Interviewer: The target is a DNA-binding protein from Gammaproteobacteria.

Target sequence: MDVIQRIYQRNIDLLNELNIPFNEWQHRPILDFATDEAVAKELGWTGTLSKSLFLKVKGGGYALYLTDKDSRLNAKGIKGLLGKRVSICDNEEMTAKTGCLAGAVCPFTLPTSVPIILDTALLTHDELLYTPGDPAVTIGINGVYLEKLLESLESPIYKLSE

Starting minibinder: QLLPAYLRFFGRDPDADPEATLRDYIERNVGPDNYRIEGPARSRYTSEKGRTFYAAEAKIYPKEQ

Designer: All structures and binding outcomes here are computed, not measured.

Interviewer: The first design swaps binder Leu7 to Phe and Tyr25 to Glu. Both original residues pack on target Trp25, and Tyr25 also contacts target Asn23 and hydrogen-bonds to Trp25 and Glu127.

Designer: Predicted binding is greatly reduced, with no reliable placement of the binder. Glutamate may repel target Glu127, though either swap could be responsible.

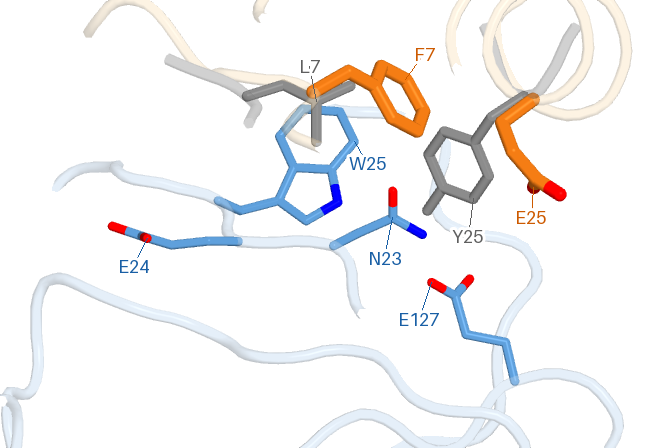
Leu7 to Phe and Tyr25 to Glu are overlaid on the earlier pose near target Trp25 and Glu127, with old side chains gray, new ones orange and target residues blue. Each close-up shows one of several predicted models, with close polar atoms joined by dashes; the discussion ignores those that don't recur across predictions.

Interviewer: What about Arg8 to Trp and Leu22 to Phe? Arg8 salt-bridges to target Glu24 and hydrogen-bonds to target Tyr8, while Leu22 grazes target Asn23.

Designer: A large predicted loss. The binding geometry is uncertain, but tryptophan cannot keep that salt bridge, which may contribute.

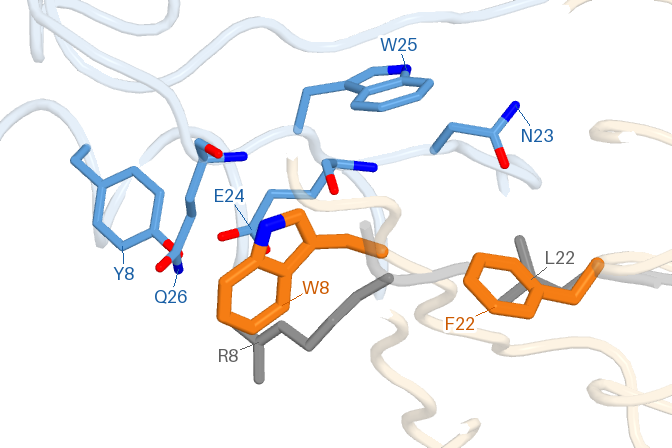
Arg8 to Trp and Leu22 to Phe, overlaid on the earlier pose near target Tyr8, Asn23 and Glu24.

Interviewer: And Leu7 to Arg with Phe9 to Ser? These first-strand residues rest on target Trp25 and Pro21, respectively.

Designer: The pair is predicted to impair binding severely. No dependable complex emerges, perhaps because two hydrophobic contacts turn polar together.

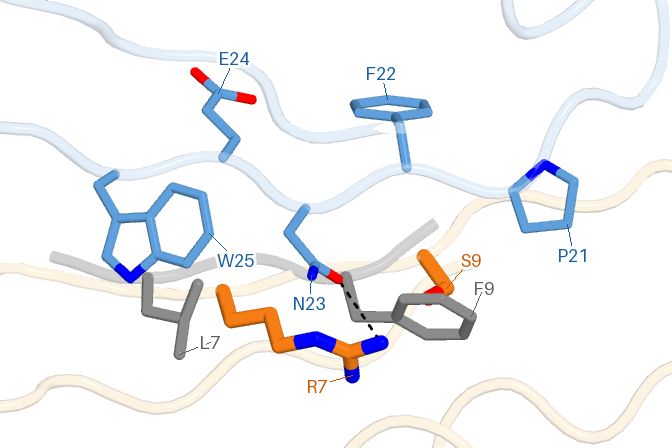
Leu7 to Arg and Phe9 to Ser, near target Pro21 and Trp25.

Interviewer: Next come Ala5 to Lys and Phe10 to Leu. Ala5 sits against target Trp25 and Leu43. Phe10 packs against target Phe22, and their backbones hydrogen-bond.

Designer: Predicted binding drops sharply, leaving the placement unresolved. Lysine may crowd a hydrophobic spot, or leucine may fit Phe22 less well than a ring.

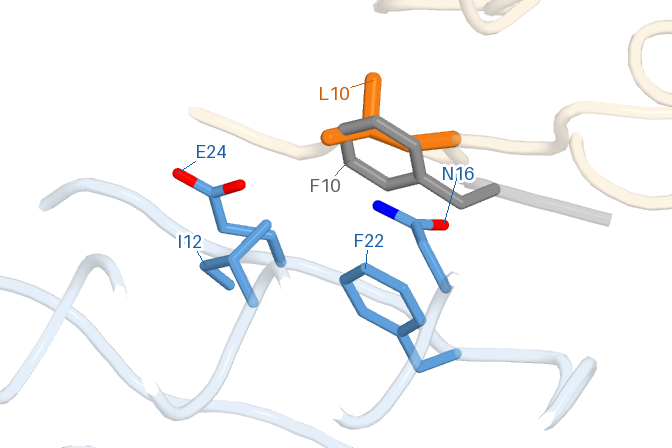
Phe10 to Leu, overlaid on the earlier pose near target Phe22.

Interviewer: How about Gln1 to Asn and Ile60 to Thr? Gln1 brushes target Arg28, and Ile60, on the fourth strand, meets target Trp25.

Designer: The predicted loss is large, with no trustworthy pose. Smaller, more polar threonine may cover Trp25 poorly, though its effect is not isolated.

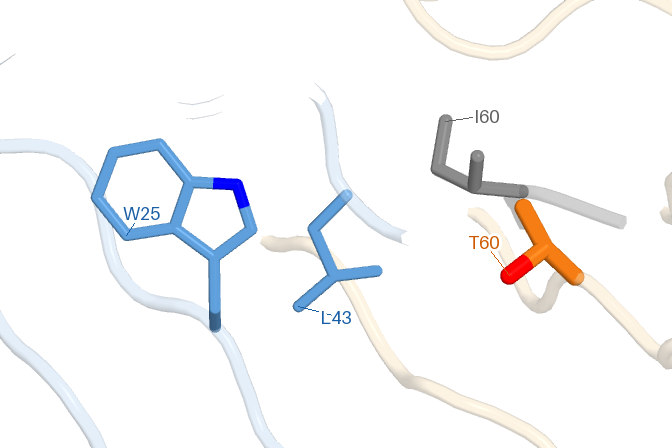
Ile60 to Thr, near target Trp25 and Leu43.

Interviewer: Suppose Leu7 to Phe, beside target Trp25, comes with Tyr35 to Phe? Tyr35, on the second strand, hydrogen-bonds to the target backbone at Glu42 and Gly44.

Designer: Predicted binding is much reduced, and the contacts are uncertain. Losing the hydroxyl removes those hydrogen bonds, but extra bulk at binder position 7 could also matter.

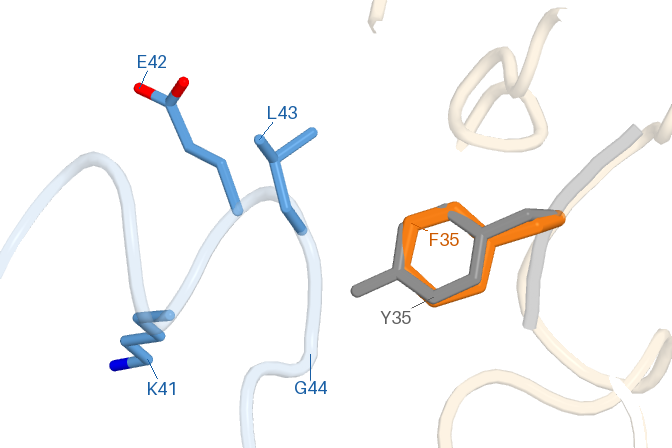
Tyr35 to Phe, overlaid on the earlier pose near target Glu42, Leu43 and Gly44.

Interviewer: What of Tyr25 to Val and Glu48 to Asn? Tyr25 reaches target Trp25 from the binder's helix. Loop residue Glu48 touches target Gln9, near the like-charged Asp13.

Designer: Predicted binding is reduced, without a settled pose. Losing tyrosine's ring and hydroxyl may outweigh any relief of charge repulsion.

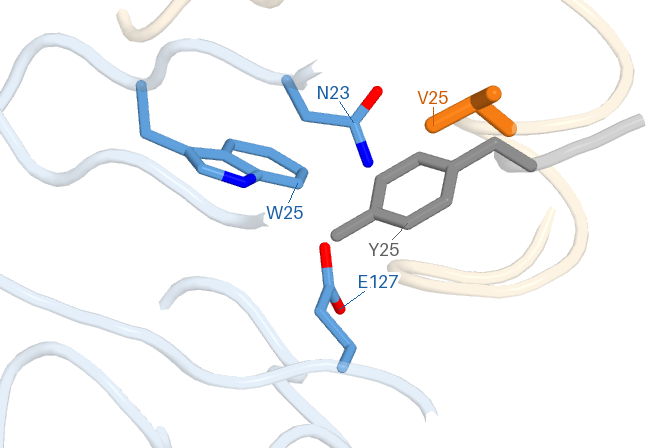
Tyr25 to Val, near target Asn23, Trp25 and Glu127.

Interviewer: And Leu2 to Tyr with Phe53 to Asn? Leu2 lies against target Glu42, and Phe53 against target Asn16.

Designer: That is a predicted loss. Neither replacement keeps a consistent contact, and binder Arg8 and Tyr45 lose hydrogen bonds to target Tyr8 and Gln9. Weaker packing may loosen the wider interface.

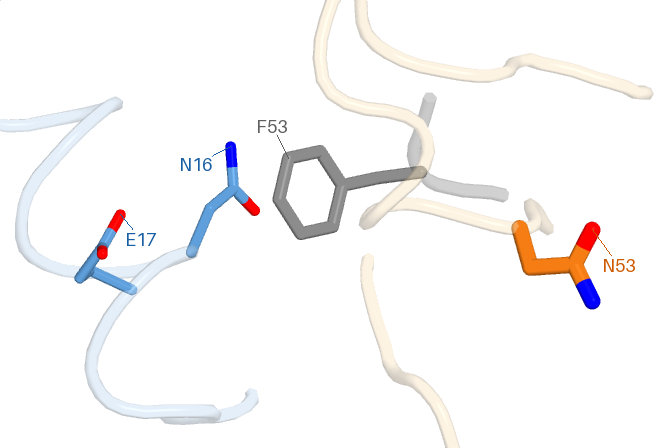
Phe53 to Asn, near target Asn16 and Glu17.

Interviewer: Take Gln1 to Ala and Tyr25 to Leu, changing the light touch on target Arg28 and the hydrogen bonds to target Trp25 and Glu127.

Designer: Predicted binding falls steeply, and the binder cannot be reliably placed. Leucine cannot make those bonds, suggesting hydrophobicity alone is insufficient there.

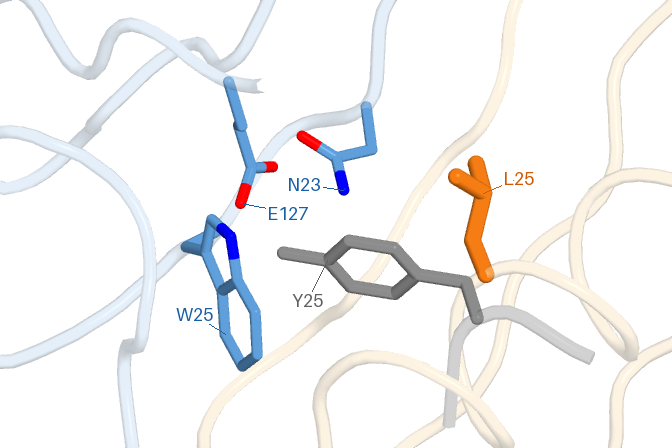
Tyr25 to Leu, near target Asn23, Trp25 and Glu127.

Interviewer: What about Tyr25 to Trp at that same site, with Arg12 to Glu? Loop residue Arg12 leans on target Pro21 and hydrogen-bonds to target Asn19's backbone.

Designer: A large predicted loss, with no clear arrangement. Tryptophan may be too bulky for tyrosine's site, although the charge reversal could contribute. The starting design remains the current lead.

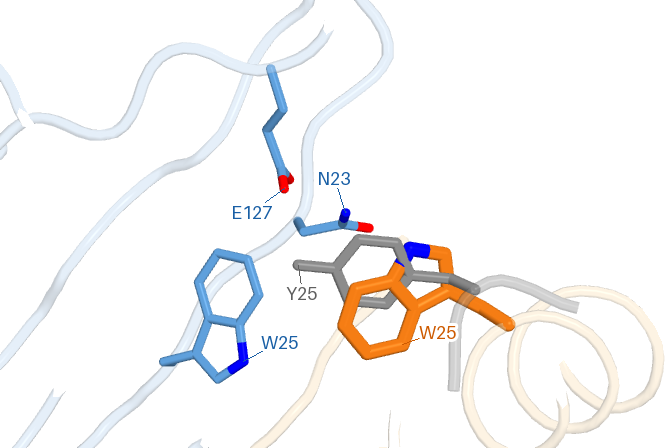
Tyr25 to Trp, near target Asn23, Trp25 and Glu127.

Interviewer: And Leu3 to Pro with Arg12 to Gln? Leu3 has no lasting target contact, while Arg12 meets target Asn19 and Pro21.

Designer: Predicted binding is greatly improved, and both swaps enter the current lead. Pro3 only grazes target Arg28, Gln12 skims target Asn16 and Asn19, and contacts with target Gln9 disappear. The contacts don't explain the gain, though proline might usefully stiffen its loop.

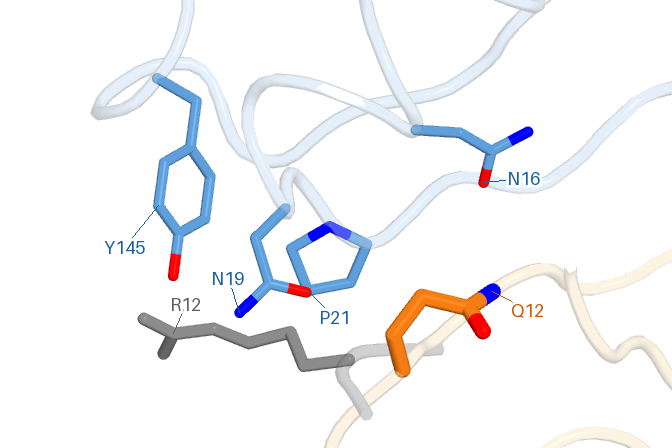
Arg12 to Gln, near target Asn16, Asn19 and Pro21.

Interviewer: Next are Leu2 to Phe and Asn29 to Thr. Leu2 contacts target Glu42, and helix residue Asn29 hydrogen-bonds to target Thr46.

Designer: Together they are predicted to improve binding, and both join the current lead. Phe2 covers target Glu42 and Leu43, while Thr29 nestles against target Trp25 and Trp45. Binder Phe53 also reaches target Glu17. This added packing may outweigh the lost hydrogen bond and the packing that binder Val30 and Ile60 lose on Trp25.

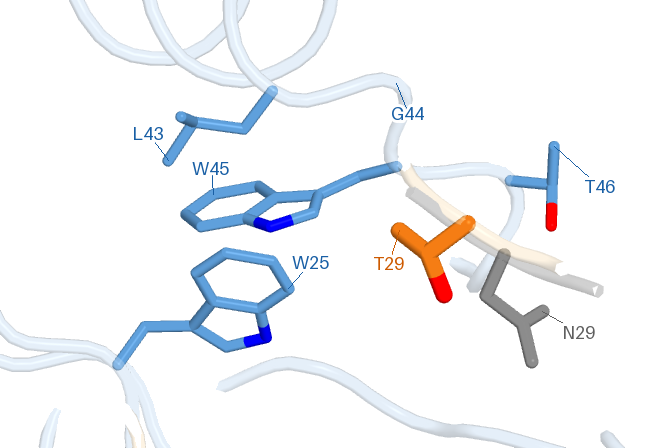
Asn29 to Thr, near target Trp25, Trp45 and Thr46.

Interviewer: How about Glu48 to Tyr and Arg51 to His? Glu48 now makes a backbone hydrogen bond to target Asp13, and Arg51 salt-bridges to target Glu17.

Designer: Predicted binding is strongly reduced. Tyr48 hardly reaches Asp13, and His51 hydrogen-bonds to Glu17 without the salt bridge. This acidic target helix probably prefers a positively charged partner.

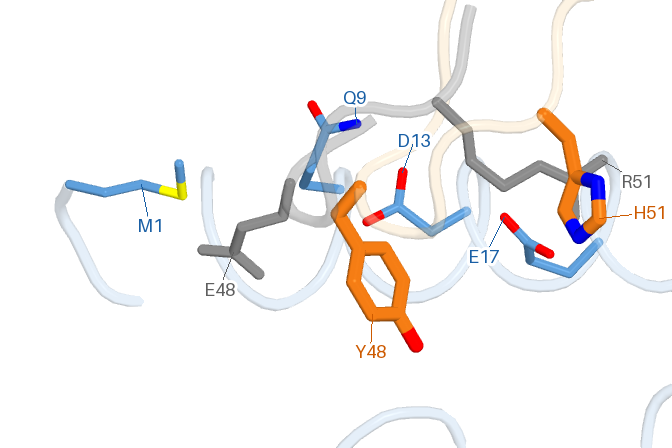
Glu48 to Tyr and Arg51 to His, near target Asp13 and Glu17.

Interviewer: And Val30 to Arg with Phe53 to Ile? Val30 lightly touches target Trp25 and Leu43, while Phe53 spans target Asn16 and Glu17.

Designer: The result is a large predicted loss. Arg30 gains packing on Trp25 and a hydrogen bond to Leu43's backbone, but Ile53 loses Glu17, and binder Arg8 loses its bond to target Tyr8. The new contacts apparently fail to compensate.

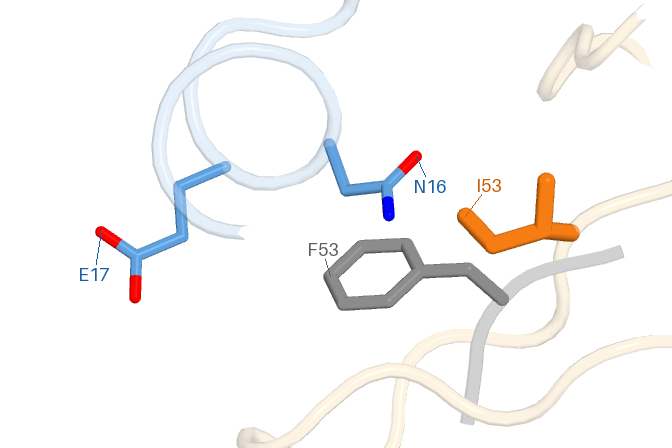
Phe53 to Ile, near target Asn16 and Glu17.

Interviewer: What about Phe10 to Asp and Glu48 to Met, where the originals meet target Phe22 and Asp13?

Designer: They are predicted to impair binding greatly, leaving no convincing pose. Putting a charge against Phe22's ring is a plausible cause.

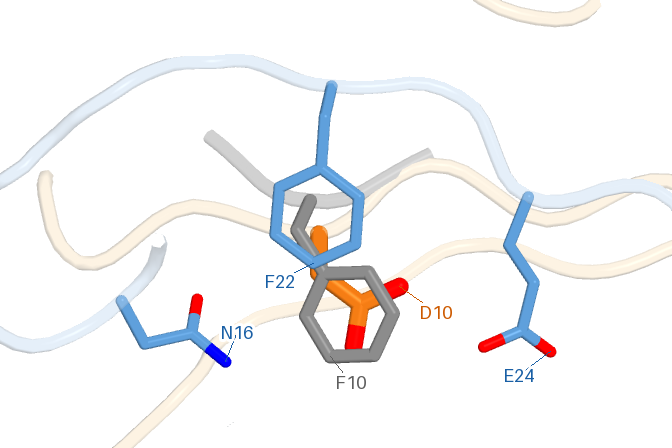
Phe10 to Asp, overlaid on the earlier pose near target Phe22 and Glu24.

Interviewer: And Leu7 to Phe with Gln12 to Leu? Leu7 still rests on target Trp25, and Gln12 brushes target Asn16 and Asn19.

Designer: Predicted binding is heavily reduced, with the placement uncertain. Every design containing Phe7 fares poorly, suggesting limited room, although that swap never appears alone.

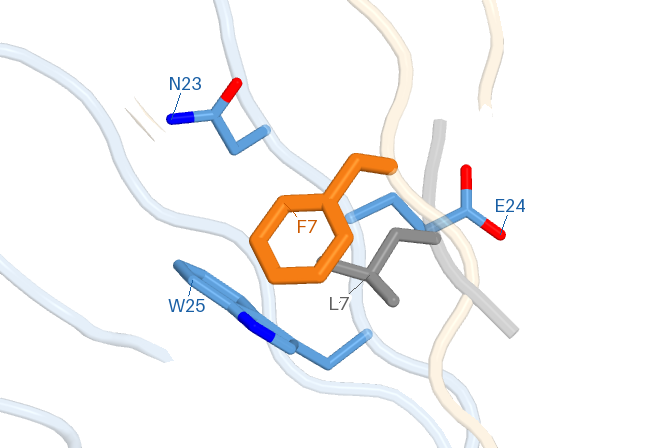
Leu7 to Phe, near target Trp25.

Interviewer: Which design is best overall?

Designer: The current lead, carrying Leu2 to Phe, Leu3 to Pro, Arg12 to Gln and Asn29 to Thr. It has a large predicted gain over the start and a confidently modelled interface.

Final sequence: QFPPAYLRFFGQDPDADPEATLRDYIERTVGPDNYRIEGPARSRYTSEKGRTFYAAEAKIYPKEQ

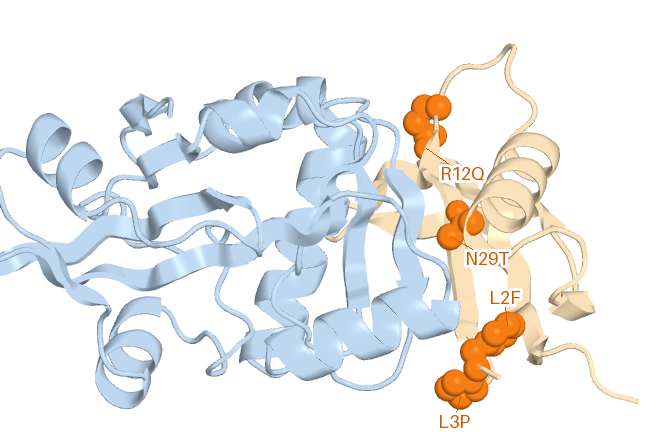
The final complex, with the target pale blue, the binder pale orange and changed side chains as orange spheres.

Interviewer: What does this target want from a binder?

Designer: The predictions favor a strand whose Tyr6, Arg8 and Phe10 pair with the target backbone at Gln26, Glu24 and Phe22, with Arg8 adding a salt bridge and Phe9 and Phe10 aromatic packing. Around target Trp25, they favor binder Leu7, a compact Thr29, and Tyr25 with both ring and hydroxyl. Binder Phe2 and Phe53 cover the target's helices, and positive Arg51 meets target Glu17. Binder Pro3 and Gln12 are favored together.

They disfavor replacing binder Tyr25, adding bulk or charge at position 7, making the aromatic contacts polar, and removing either salt bridge. Because every swap comes paired with another, these individual preferences remain inferences.